Engineer: The target is UPF0213 protein FHW74_001338 from Gammaproteobacteria: MNCWFLYLIRTADNRLYTGVTTDTARRLLQHQTGKGARALRGKGALTLVFAQQVGERSQALRIEYRIKQLPKREKERLVAGEIALADLFPDLPAPAIRND

The starting binder is a nanobody, numbered sequentially along its chain: QVQLQESGGGLVQPGGSLRLSCAASGFTFSNYRMSWVRQAPEKGLEWVSTILPDGSYIYYKDSVKGRFTVSRDNAKNTLYLQMNSLKPEDAAQYYCARIAALTPPSGRSPFDLRGQGTQVTVSS

Modelled complex:
Amino acid sequence: MNCWFLYLIRTADNRLYTGVTTDTARRLLQHQTGKGARALRGKGALTLVFAQQVGERSQALRIEYRIKQLPKREKERLVAGEIALADLFPDLPAPAIRND
Amino acid sequence: QVQLQESGGGLVQPGGSLRLSCAASGFTFSNYRMSWVRQAPEKGLEWVSTILPDGSYIYYKDSVKGRFTVSRDNAKNTLYLQMNSLKPEDAAQYYCARIAALTPPSGRSPFDLRGQGTQVTVSS
């Protein structure tokens, strides 16, 4: 099961970093301990402010690339719950039927 | 068990004020982003505001900025919406909503819990 997440991290200087991972807790810890992205080193406190499952790796990478291109204002709208990821990418799968 | 209960709605004149409350129970309120959303008759659900778990960051829809103030009291498990300078366009059923800690696999809605709502009516 390839469960990839798109996530956003807010830095202490109020910037938003976009990434994808299979484990958001592990990835946040890597960033916090300086073992993650170089862009996040020395940026003070890091807060995971958004996480959403986005499917398989190829889809996650495509979404990551497009989200990284968004203005900060649009990323903030995602964090706020003002817009959903599906609103920006209509080709994302519709809400799944409950399979429990 | 897990629920949100809105209160404080009512009838006001244009320019008036109301303070809405949302009582949370059955979950750790301080762990969640919380939102106010509203729905006017025959219209879709409209996002109004979101406040981060510790209250450190607040988002407002542009049309309510400067008139509405969101706050939370994590010790009382309560979310508040102070609405000032109310306009007829603000009339709606107001809901508090919990944003999921992790978005469901379907990914369409960020909200996983919503109350029954409280009615705000603005008469001219």

Analyst: The structures, and every verdict on whether binding rises, falls or holds, are computed rather than measured.

Engineer: The first candidate makes T103G and S106W in the binder's CDR3, where T103 rests against target Q52 and S106 grazes target P93. What happens to binding?

Analyst: Predicted binding improves, and this becomes the parent sequence. G103 only brushes Q52, while W106 lies against target P95. Tryptophan's broad ring plausibly suits proline, though neither edit is tested alone.

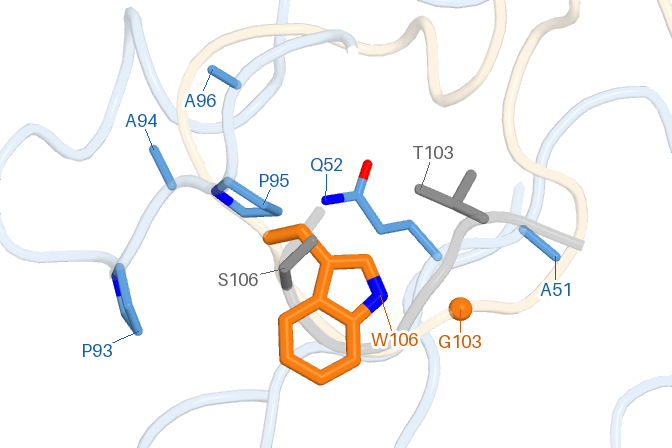
T103G and S106W near target Q52, P93 and P95, with old side chains gray, new ones orange and target residues blue. Throughout, dashed lines are the polar contacts of just the one model drawn; the text counts only contacts that most of the models share.

Engineer: Does G103S, at the glycine brushing target Q52, strengthen or weaken the complex?

Analyst: Neither, as modelled, so G103 stays. S103 forms a backbone-to-backbone hydrogen bond with target A51, and binder P104 settles against Q52, but these contacts bring no clear benefit.

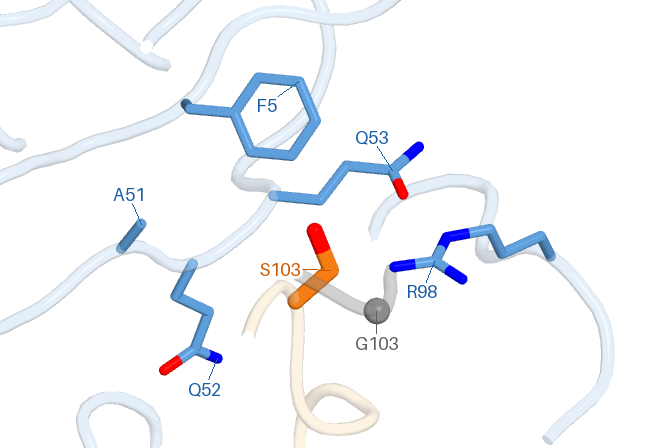
G103S beside target A51, Q52 and Q53.

Engineer: Binder P105 lightly touches target Q52. Would you keep P105S or drop it?

Analyst: Predicted binding hardly shifts, so the parent sequence stands. Serine finds no lasting contact, suggesting that the proline contributes little here.

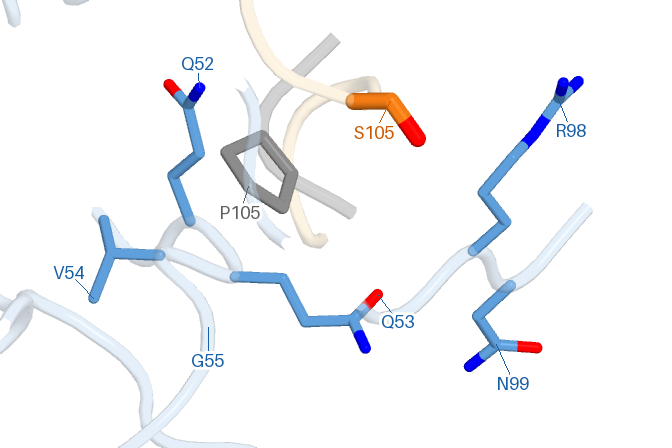
P105S near target Q52 through G55.

Engineer: In CDR2, T50 sits against target A80 and hydrogen-bonds to its backbone. In CDR3, R108 skims target A84. Is T50L with R108H an upgrade or a downgrade?

Analyst: A large predicted downgrade, with no reliable placement on the target. Losing threonine's hydroxyl may be responsible, but the two edits cannot be separated.

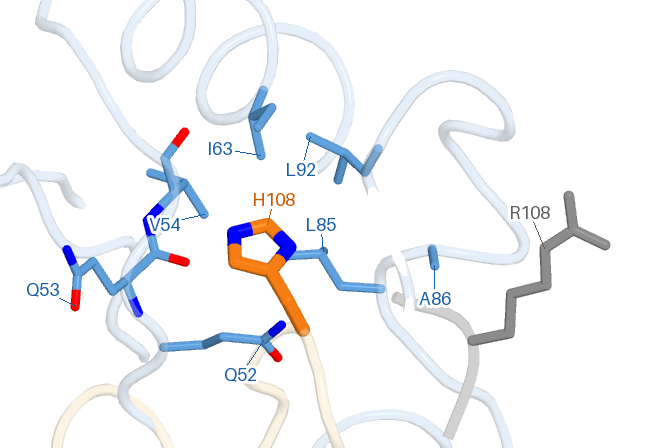
R108H overlaid on the parent pose, near target Q52, L85 and A86.

Engineer: Binder G107 and R108 graze target A86 and A84, respectively. Does G107L with R108L gain or lose affinity?

Analyst: Neither is predicted, and the edits are not kept. L107 skims target Q52, A84 and A86, and L108 skims A84. Both leucines probably bury too little surface to matter.

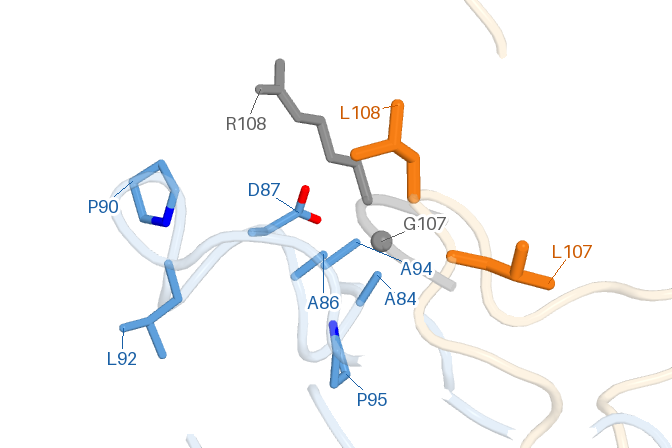
G107L and R108L near target A84, A86 and D87.

Engineer: T50I alone replaces the threonine bonded to target A80. Its effect on binding?

Analyst: It severely impairs predicted binding, leaving no trustworthy pose. Isoleucine is larger and has no hydroxyl, so it likely both crowds A80 and forfeits the hydrogen bond.

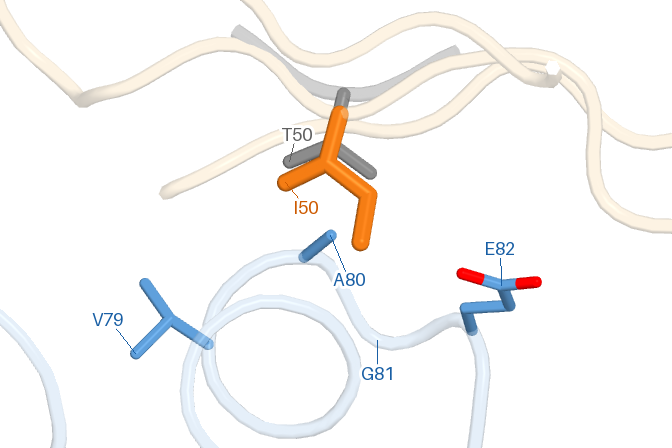
T50I overlaid on the parent pose, beside target V79 through E82.

Engineer: P110 in CDR3 lies against target G81. Does P110D strengthen or weaken the complex?

Analyst: It greatly weakens the modelled complex, whose arrangement becomes uncertain. Proline may brace the loop and fit closely against glycine, whereas aspartate adds flexibility and a charge that is costly to bury.

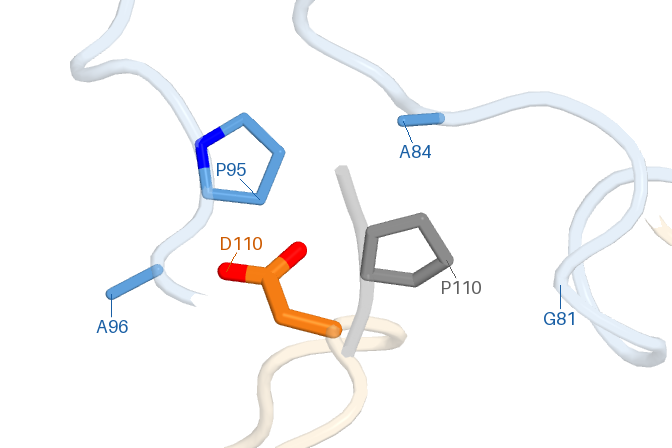
P110D near target G81 and A84.

Engineer: Binder P105 and G107 make glancing contact with target Q52 and A86, respectively. Keep or drop P105L with G107L?

Analyst: Either way, expected binding is about the same, so the parent sequence stays. L105 makes a backbone hydrogen bond to target Q53, and L107 brushes Q52 and A86. Binder W106 gains packing against target L92 and a hydrogen bond to the backbone of target P93. The contacts don't explain the lack of improvement.

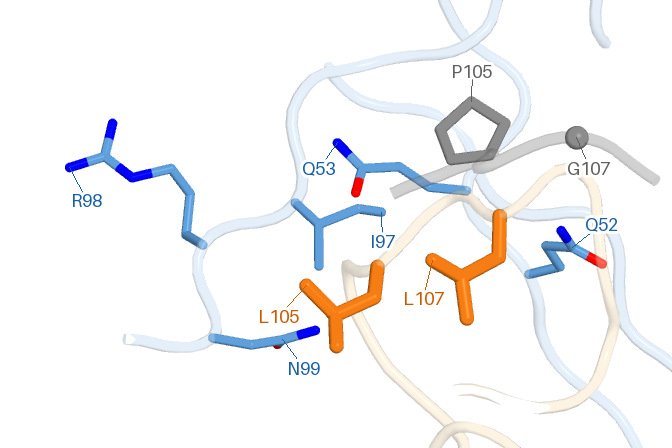
P105L and G107L near target Q52, Q53 and I97, with the old binder overlaid on the new pose.

Engineer: In CDR2, T50 bonds to target A80 and Y57 leans on target R10. Is T50V with Y57W an upgrade or a downgrade?

Analyst: A steep computed downgrade, without a dependable pose. Valine is about threonine's size, which points toward the missing hydroxyl, although the bulkier W57 could also contribute.

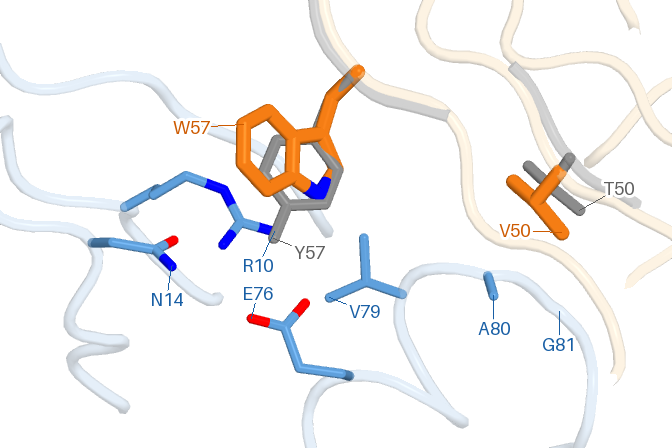
T50V and Y57W overlaid on the parent pose, near target R10, N14 and A80.

Engineer: R33 in CDR1 hydrogen-bonds to the backbone of target V79, and binder P110 covers target G81. Does R33W with P110L gain or lose affinity?

Analyst: It loses a great deal of predicted affinity, and its contacts cannot be reliably assigned. Tryptophan probably cannot reproduce arginine's flexible reach to the backbone, and leucine lacks proline's rigidity. Either could account for the loss.

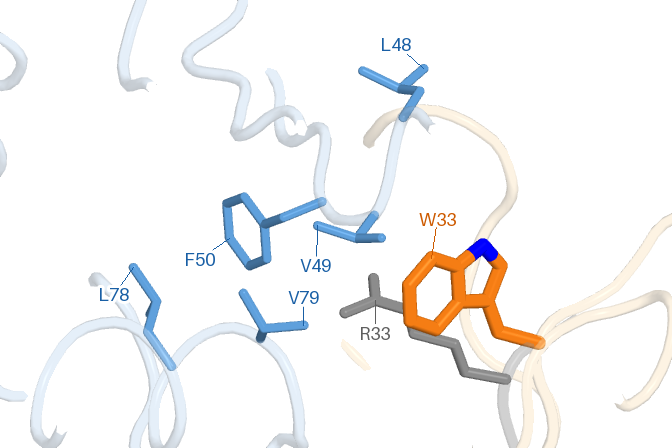
R33W near target V49, L78 and V79.

Engineer: T50F changes the contact with target A80, while L113I changes a CDR3 residue with no stable target contact. How does binding respond?

Analyst: It falls sharply in the prediction, with no settled pose. A phenyl ring likely overfills the space beside A80 and cannot replace the hydrogen bond, though L113I is not tested separately.

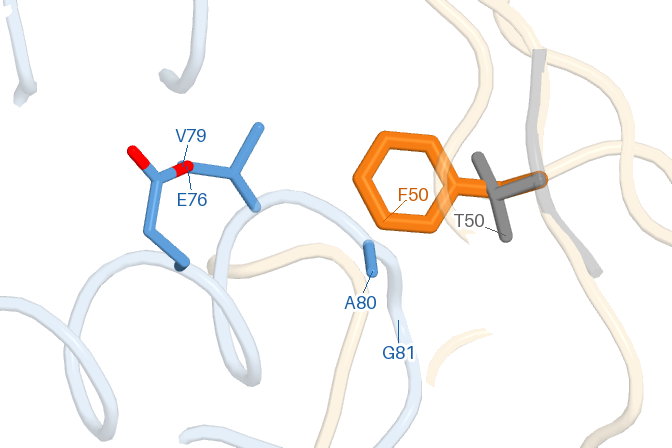
T50F overlaid on the parent pose, near target E76, V79 and A80.

Engineer: At those same binder positions, does T50V with L113E strengthen or weaken the complex?

Analyst: The computed complex is far weaker and its geometry doubtful. The new charge might disturb CDR3, but every T50 replacement so far removes the hydroxyl, making that the simplest shared explanation.

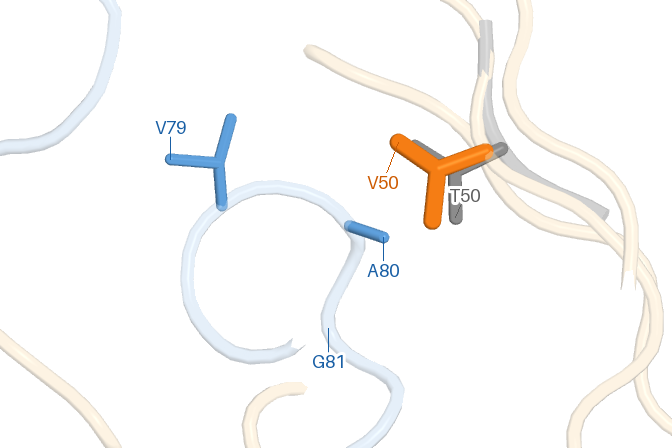
T50V overlaid on the parent pose, beside target V79, A80 and G81.

Engineer: Y59 in CDR2 hydrogen-bonds to target R10 and E76 and presses against E76, V79 and A80. Binder L113 has no steady partner. Would you keep Y59T with L113V?

Analyst: Drop it. Predicted binding suffers badly, and no convincing pose emerges. Threonine is probably too short to span tyrosine's contacts, although L113V may share the blame.

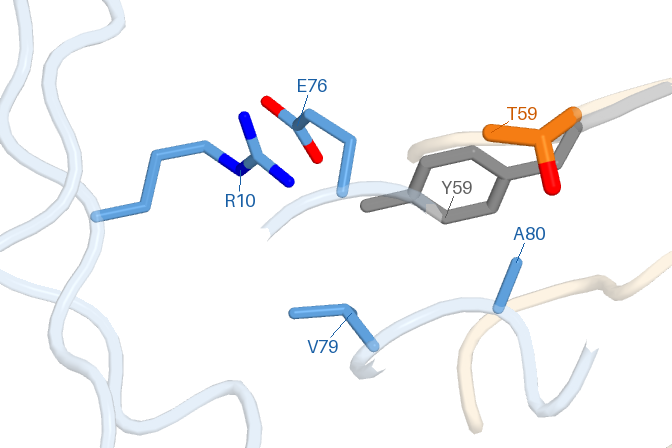
Y59T overlaid on the parent pose, near target R10, E76, V79 and A80.

Engineer: L52 in CDR2 just reaches target V49 and V79. Is L52R an upgrade or a downgrade?

Analyst: A major predicted downgrade, with the binder's placement unresolved. Two nonpolar valines likely make poor neighbors for a long, charged side chain.

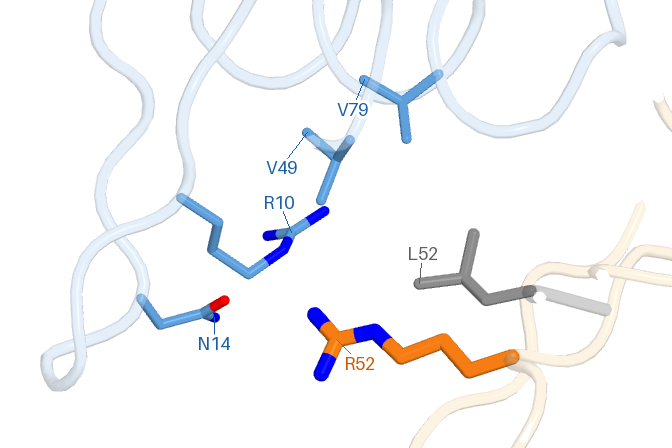
L52R near target R10, N14, V49 and V79.

Engineer: Does L52M, replacing that same leucine beside the two valines, gain or lose affinity?

Analyst: It gains predicted affinity and joins T103G and S106W in the parent sequence. M52 now nestles against target V79. Methionine's flexible, uncharged chain seems to close a gap that branched leucine leaves.

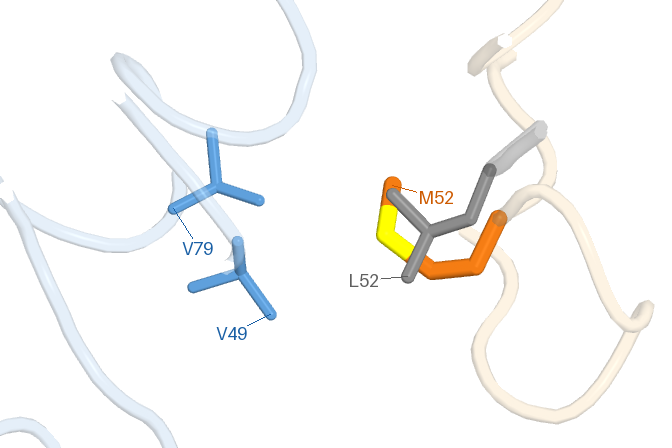
L52M beside target V49 and V79.

Engineer: In this parent sequence, G103 grazes target A51 and Q52, and P105 grazes target Q52, I97 and N99. What does G103I with P105Y do to binding?

Analyst: It improves modelled binding, and both edits are kept. I103 packs against target F50 and Q52 and forms backbone-to-backbone hydrogen bonds with A51 and Q53. Y105 lies across target Q53, V54 and G55. Binder Y57 gains packing and a hydrogen bond with target N14, while binder Y59 loses its packing on target V79, and W106 its packing on target I63 and L85. CDR3 appears to pair with the target strand and cover it with larger side chains, but neither edit can be credited alone.

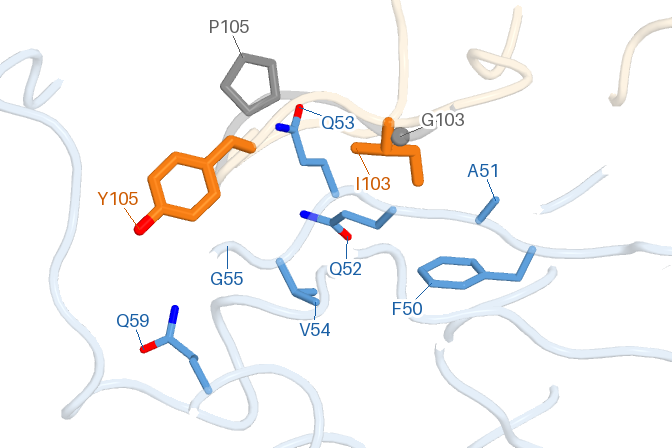
G103I and P105Y along target F50 through G55.

Engineer: Which candidate ranks best overall?

Analyst: That last one, predicted to bind far better than the start. It carries L52M, T103I, P105Y and S106W: QVQLQESGGGLVQPGGSLRLSCAASGFTFSNYRMSWVRQAPEKGLEWVSTIMPDGSYIYYKDSVKGRFTVSRDNAKNTLYLQMNSLKPEDAAQYYCARIAALIPYWGRSPFDLRGQGTQVTVSS

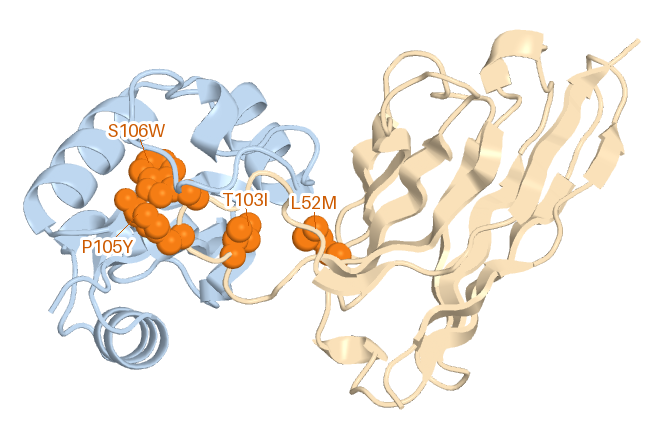
The final complex, with the target pale blue, the binder pale orange and side chains that differ from the start as orange spheres.

Engineer: What does this target want from a binder?

Analyst: The predictions favor a close fit around the helix end at target V79 and A80. Binder R33, T50 and framework W47 hydrogen-bond to the backbone there, P110 meets target G81, and tyrosines 57 and 59 reach target R10, N14 and E76. Binder position 50 favors small, hydroxyl-bearing threonine, and position 52 flexible, nonpolar methionine.

In CDR3, they favor hydrophobic I103 with aromatic Y105 along the target's F50 to G55 strand, and W106 against its P93 to P95 loop. Leucines at binder positions 107 and 108 add no predicted benefit. They argue against nonpolar replacements for T50, arginine at 52 and aspartate at 110, and, on the evidence of paired edits only, against giving up R33 or Y59.